# Editing a minibinder against RsfS

A tryptophan lies on a strand of the ribosomal silencing factor RsfS from Chloroflexota, in a site that mixes greasy side chains with charged ones. This protein is the target of a 71-residue helical minibinder. All structures and outcomes here are computed predictions, and none comes from an assay.

Target sequence: MAHTVVDALEEKMGESILLLELKGISIVADYYVIATGRSDRQLKALARVVAELAGQKRSAKLRDLGAQAASGWVLLDLGDVIVHLFMRGQRDHYGLEKLWSHGKVLLRVQ

Starting binder: MTLEEAVERLSNAAGISGFFLGRLLERLRAAKERGDEEVAEEVREEIERIIERIKRRAPREAEQVLDEYLQ

Structure prediction before any mutation:
Amino acid sequence: MAHTVVDALEEKMGESILLLELKGISIVADYYVIATGRSDRQLKALARVVAELAGQKRSAKLRDLGAQAASGWVLLDLGDVIVHLFMRGQRDHYGLEKLWSHGKVLLRVQ
Amino acid sequence: MTLEEAVERLSNAAGISGFFLGRLLERLRAAKERGDEEVAEEVREEIERIIERIKRRAPREAEQVLDEYLQ
């Protein structure tokens, strides 16, 4: 699932894609996928691609993703994989550097 | 114990995972402020699933908080 998410984000021109392994470190998930969108519209498109991969099609879920995209940070829970999508310029603002220092980087796509 | 209190205590115990749980709470509050009760319920259910996942993965670190919340 995690690599499928990375491939889909890359295909949709997601930027600075990072796959982190957190197995044995995080109590929430085994993998984080982190990516950046260039605009509000791209962030929504990236979020919808991930949601479709996860079978998350309920209208309330899609409205929530739209509201999240408007805020500049979209979080999608896929179970063992958690996806964080950030608007350009906001990624470092939320302090995920601490997570990166403890996780193993499996893949980095510019 | 309220949902907000449980999230706060688990965030403190979980460290890195705390930003994740805090984001969920922000989404819930925003949905309530907009009056979108369908989204609020969707986010609440997501929080509950994640709390159960935390209980499974880190029972000793969070067991008391999760048990009190789930009672």

The tryptophan is target Trp73. The site also includes a loop around Ile27, a helix bearing Arg63 and Asp64, and a hydrophobic patch around Leu99. Every edit is made in the binder, and each mutant is compared with the reference, the best design so far.

## 1. Val39 to Asn, Arg53 to Tyr

Problem: In the second helix, Val39 rests on target Ala60, Arg63 and Asp64, while Arg53 pairs with target Asp77 and touches Gly79. What happens when they become Asn and Tyr?

Solution: The modelled interface deteriorates sharply, leaving no reliable pose. Tyrosine cannot form the salt bridge and asparagine is more polar than valine, so either edit could be responsible.

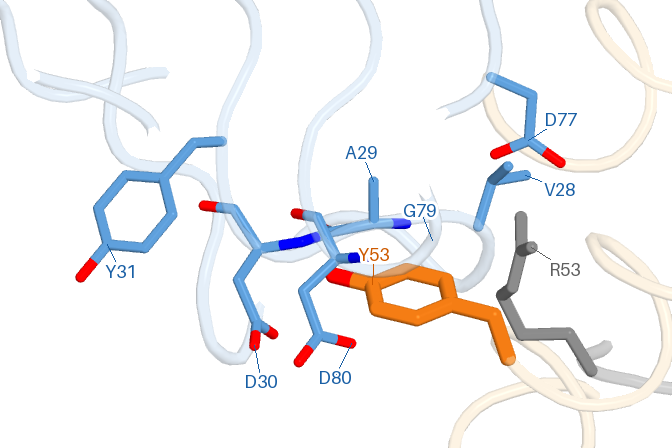
Arg53 to Tyr, overlaid on the earlier pose near target Asp77 and Gly79, with the old side chain gray, the new one orange and target residues blue. In every panel, a dashed line is a polar contact in that particular model; the text goes by what most predictions agree on, which may be fewer bonds.

## 2. Ser17 to Ala, Glu52 to Arg

Problem: Ser17, in the first helix, hydrogen-bonds to target Ser26 and touches Val28. Glu52, in the second, has no lasting contact. How do Ala17 and Arg52 fare?

Solution: Predicted binding is essentially unchanged, and the reference stays. Ala17 leans on target Ile27, perhaps offsetting the lost hydrogen bond, while Arg52 finds no steady partner.

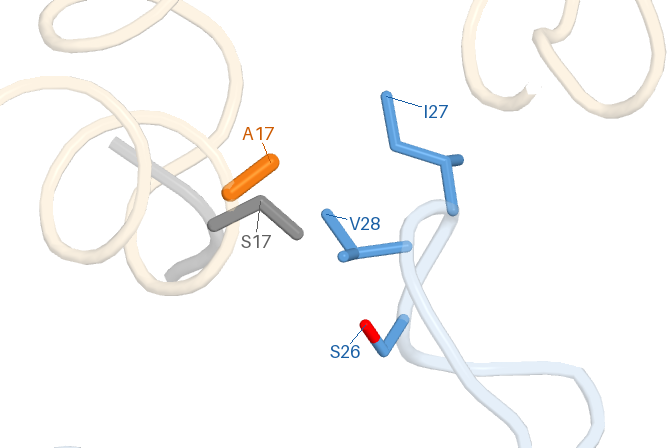
Ser17 to Ala beside target Ser26, Ile27 and Val28.

## 3. Ser17 to Ala

Problem: What does Ser17 to Ala do alone, in place of the serine's contacts with target Ser26 and Val28?

Solution: The modelled interface holds level, and the edit is not kept. Alanine again meets target Ile27, suggesting that the hydroxyl is dispensable.

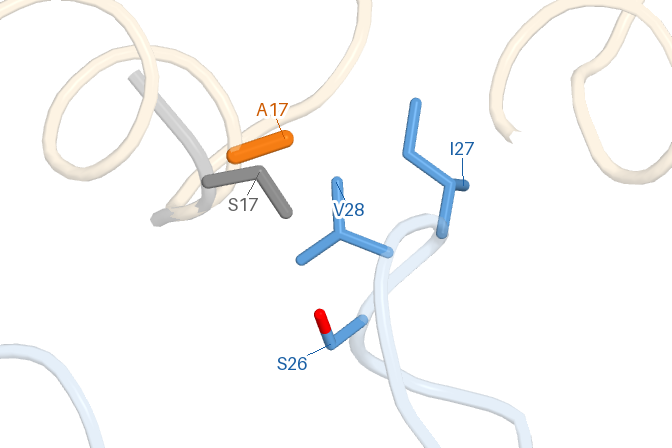
Ser17 to Ala at the target loop of Ser26, Ile27 and Val28.

## 4. Asp36 to Phe

Problem: Asp36, in the loop between the binder's helices, forms a salt bridge with target Arg63. What follows from putting Phe there?

Solution: This edit is predicted to weaken binding greatly, and the binder has no dependable placement. The charge pair may be an anchor, though a bulky ring could also disturb the loop.

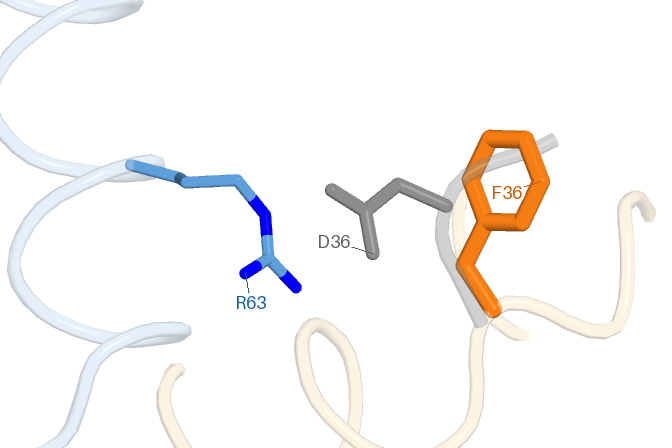
Asp36 to Phe, overlaid on the earlier pose by target Arg63.

## 5. Glu61 to Leu

Problem: Glu61, late in the second helix, makes no steady contact with the target. What does Leu do here?

Solution: The modelled interface improves, and this mutant becomes the reference. Leu61 just grazes target Ile27, and binder Arg53 gains a hydrogen bond to the backbone of target Gly79. A nonpolar neighbour probably suits Ile27 better than a carboxylate, although so light a contact explains little.

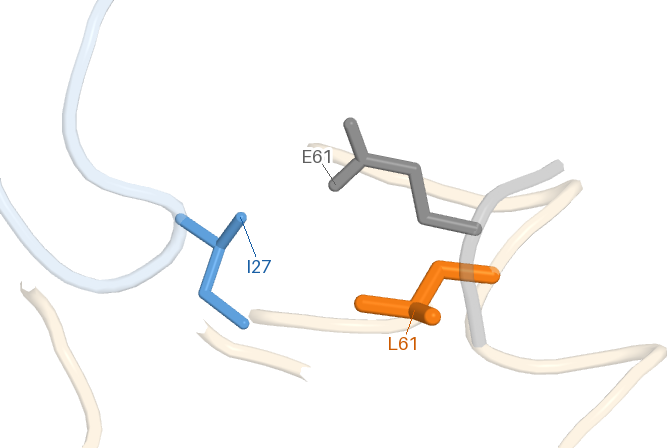
Glu61 to Leu near target Ile27.

## 6. Val43 to His, Arg57 to Lys

Problem: In the second helix, Val43 brushes target Asp64. Arg57 lies against target Val28 and Ala29, hydrogen-bonds to the backbone of Ile27 and Ala29, and pairs with Asp30. How do His43 and Lys57 compare?

Solution: The pair is predicted to weaken binding and is dropped. His43 hydrogen-bonds to target Asp64. Lys57 keeps the Asp30 bridge and touches Ile27 but loses the backbone bonds. Arginine's branched tip may fit this loop better, though the histidine could share the blame.

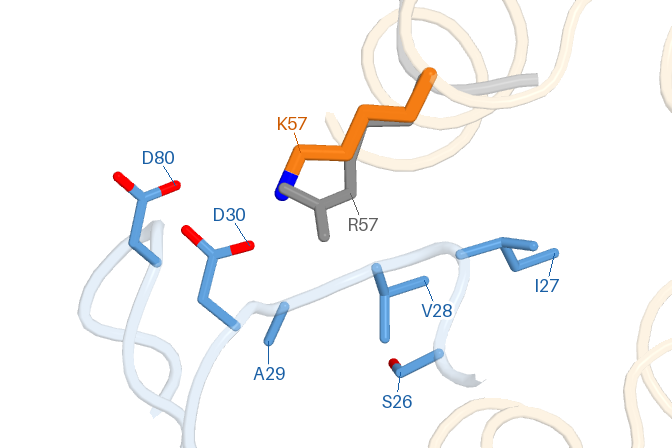
Arg57 to Lys beside target Ile27, Val28, Ala29 and Asp30.

## 7. Arg23 to Ile, Asp36 to Asn

Problem: Arg23, in the first helix, lies across target Trp73 and Leu75 and hydrogen-bonds to Ser71 and the Trp73 backbone. Loop residue Asp36 pairs with target Arg63. What comes of Ile23 with Asn36?

Solution: The modelled interface deteriorates severely, and no trustworthy pose emerges. Isoleucine lacks arginine's reach and hydrogen-bond donors, and asparagine lacks the charge. Either loss might suffice.

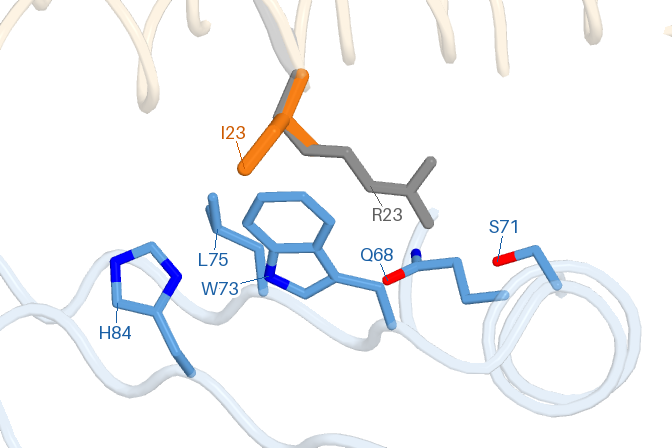
Arg23 to Ile near target Ser71, Trp73 and Leu75.

## 8. Glu38 to Asp

Problem: Glu38, early in the second helix, also forms a salt bridge with target Arg63. How does the shorter Asp fare?

Solution: Predicted binding stays about the same, so Glu38 remains. Asp38 preserves the bridge, probably because the flexible arginine can reach either acid.

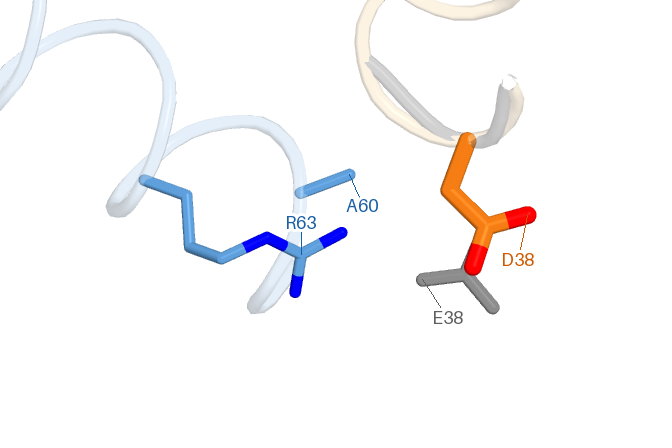
Glu38 to Asp beside target Ala60 and Arg63.

## 9. Phe19 to Met

Problem: Phe19, in the first helix, sits against target Leu96 and Leu99. What changes with Met?

Solution: The modelled interface neither improves nor deteriorates, and the reference stands. Met19 touches target Trp73, Tyr94 and Leu96, so this patch seems not to need an aromatic ring.

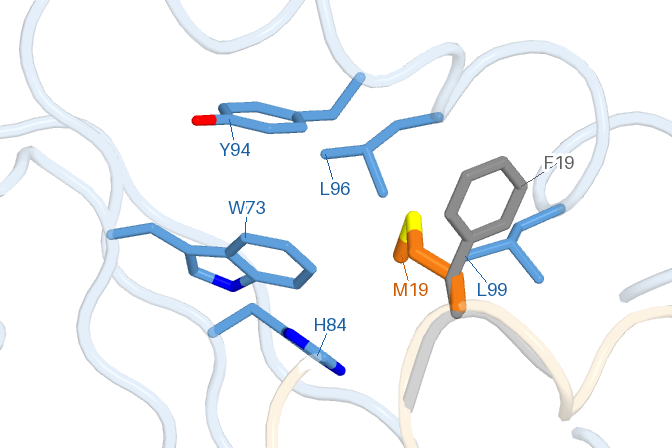
Phe19 to Met among target Trp73, Tyr94, Leu96 and Leu99.

## 10. Ile16 to Glu

Problem: Ile16, in the first helix, contacts target Ile25 and Trp100. What is the effect of Glu?

Solution: The edit is predicted to strengthen binding and is carried forward. Glu16 lies along target Leu99 and Trp100, and binder Phe19 reaches target Tyr94, while binder Ser17 loses its hydrogen bonds to the target loop. These contacts do not clearly explain the gain.

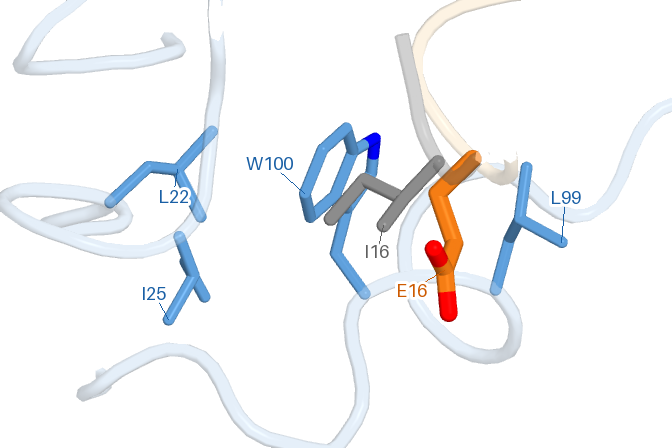
Ile16 to Glu near target Ile25, Leu99 and Trp100.

## 11. Glu45 to Gln, Arg53 to Leu

Problem: In the second helix, Glu45 has no steady partner, while Arg53 pairs with target Asp77 and hydrogen-bonds to the backbone of Val28 and Gly79. What do Gln45 and Leu53 bring?

Solution: They are predicted to weaken binding drastically, with no credible pose. Leucine can make none of those polar contacts, so it is the likelier cause, although neither Arg53 replacement is tested alone.

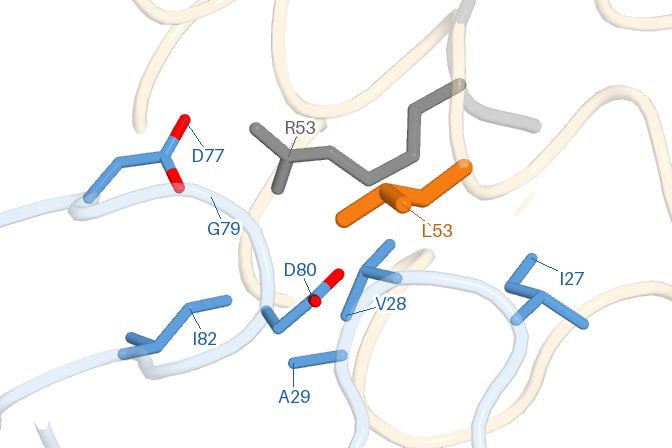
Arg53 to Leu, overlaid on the earlier pose near target Val28, Asp77 and Gly79.

## 12. Val39 to Pro

Problem: Val39 nestles against Ala60, Arg63 and Asp64 on the target helix. How does Pro behave in its place?

Solution: The modelled interface deteriorates, and valine stays. Pro39 touches only target Arg63. Its rigid ring and missing backbone NH may distort the start of the binder's second helix.

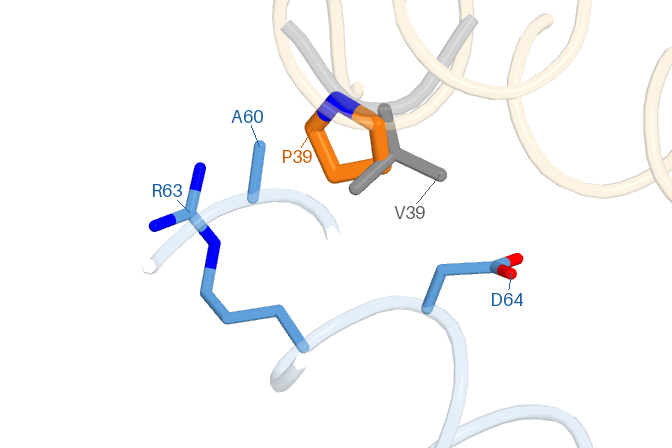
Val39 to Pro facing target Ala60, Arg63 and Asp64.

## 13. Gly15 to Ala, Phe19 to Val

Problem: In the first helix, Gly15 makes no lasting contact, and Phe19 now touches target Tyr94 and Leu99. What results from Ala15 with Val19?

Solution: Together they are predicted to strengthen binding, and both enter the reference. Val19 fits against target Trp73, Leu96 and Leu99, and binder Leu61 settles onto target Ile27. Ala15 has no steady partner but may stabilize the helix. The credit cannot be divided.

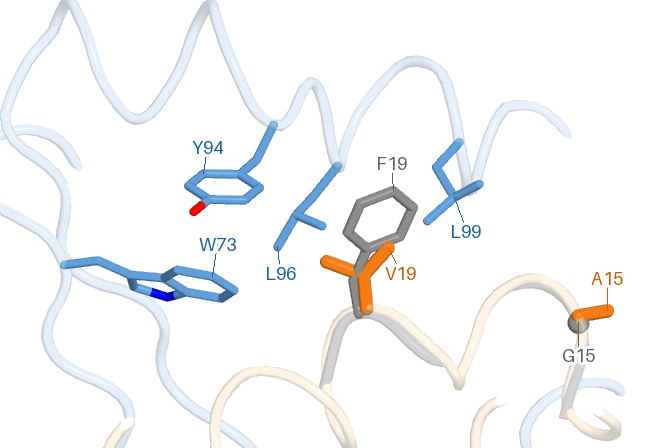
Gly15 to Ala and Phe19 to Val, with target Trp73, Tyr94, Leu96 and Leu99.

## 14. Glu16 to Phe, Glu46 to His

Problem: Glu16 touches target Leu99 and Trp100. Glu46, in the second helix, pairs with target Lys61 but sits near the like-charged Asp64 and Asp77. How do Phe16 and His46 perform?

Solution: Predicted binding hardly moves, and neither edit is kept. Phe16 adds contact with target His102, and His46 trades the salt bridge and the repulsion for a hydrogen bond to target Asp77. Gains and losses may cancel.

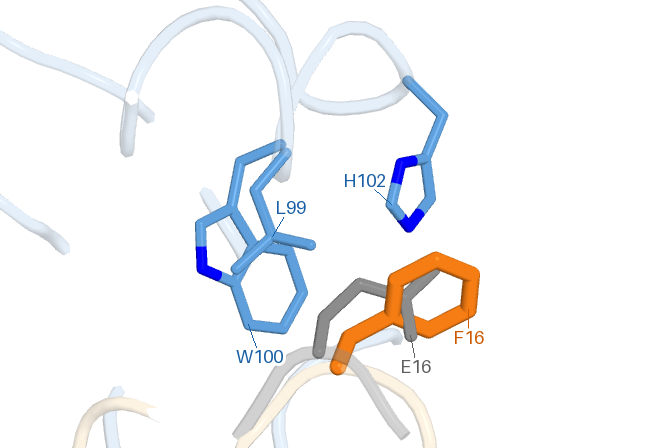
Glu16 to Phe beside target Leu99, Trp100 and His102.

## 15. Val39 to Ser

Problem: What happens when Val39, against target Ala60, Arg63 and Asp64, becomes Ser?

Solution: The modelled interface is about as good as before, and the reference is retained. Ser39 hydrogen-bonds to the backbone of target Ala60, perhaps making up for lost packing. The position evidently tolerates a small polar residue.

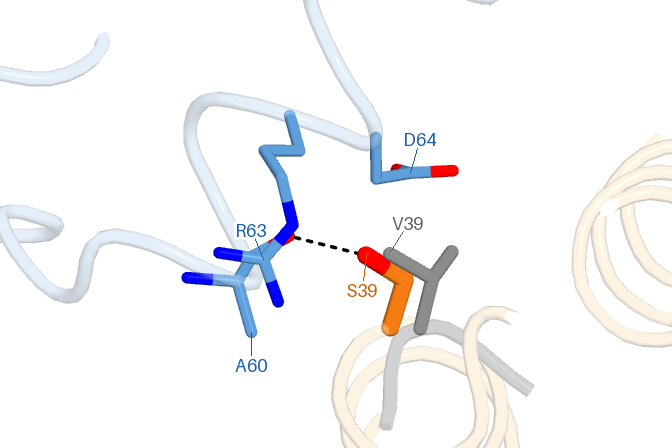
Val39 to Ser facing target Ala60, Arg63 and Asp64.

## 16. Ser17 to Ala, Ile50 to Ala

Problem: Ser17 now rests on target Ile27, and Ile50, in the second helix, contacts target Asp77. What if both become Ala?

Solution: The modelled interface improves, and both edits are adopted. Ala17 stays on Ile27, while Ala50 only skims Asp77. Binder Arg9 and Glu16 gain hydrogen bonds to the target's Gly24 backbone and Ser26, respectively, and binder Asn12 meets target His102. Less greasy bulk beside Asp77 may help, but Ala17 was neutral only in an earlier background, so either edit could contribute.

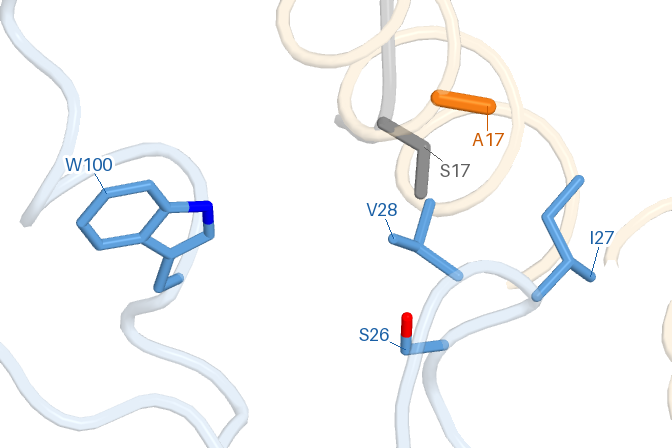
Ser17 to Ala near target Ser26, Ile27, Val28 and Trp100.

## 17. Arg34 to Asn

Problem: Arg34, at the end of the first helix, lightly touches target Ala67. What difference does Asn make?

Solution: No real change in binding is predicted, and Arg34 stays. Asn34 has no steady contact, suggesting that the original touch matters little.

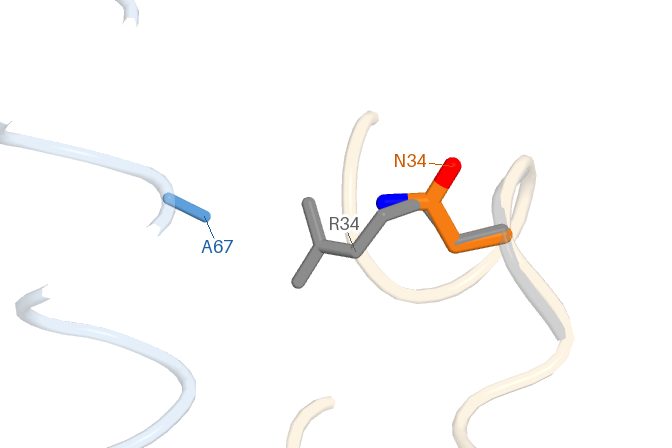
Arg34 to Asn near target Ala67.

## What the target wants

The best design is mutant 16, which carries Gly15 to Ala, Ile16 to Glu, Ser17 to Ala, Phe19 to Val, Ile50 to Ala and Glu61 to Leu. Its interface is modelled with confidence, and it is predicted to bind far better than the start.

Final binder: MTLEEAVERLSNAAAEAGVFLGRLLERLRAAKERGDEEVAEEVREEIERAIERIKRRAPRLAEQVLDEYLQ

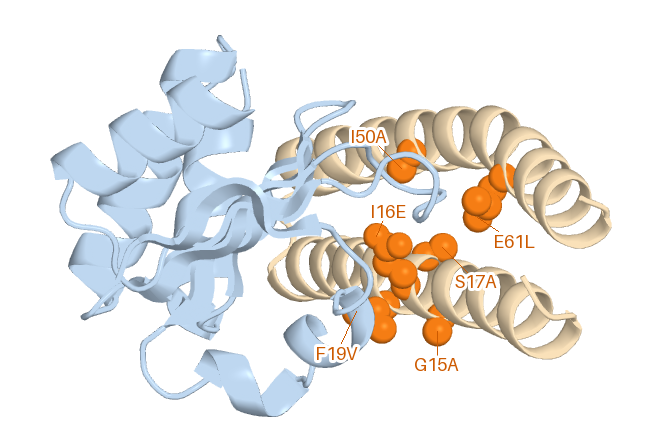
The final complex, with the target pale blue, the binder pale orange and side chains that differ from the start as orange spheres.

The predictions favor acids at binder positions 36 and 38, facing target Arg63. They also favor keeping binder Arg23 over target Trp73, Arg53 at target Asp77 and Arg57 at target Asp30, each combining reach with backbone hydrogen bonds. The evidence for these arginines comes only from paired edits.

Nonpolar side chains suit the greasy surfaces in the models: binder Ala17 and Leu61 at target Ile27, Val19 at target Leu96 and Leu99, and the untested Phe20 at target Val28, Leu75 and Ile82. Binder Glu16 ends up lying on target Leu99 and Trp100 while hydrogen-bonding to Ser26 and Tyr32, though Phe there fares similarly alongside His46. Small residues serve at binder positions 39 (Val or Ser) and 50 (Ala).

The predictions argue against Phe at binder position 36, Pro at 39, and giving up the arginines that bond to the target's backbone.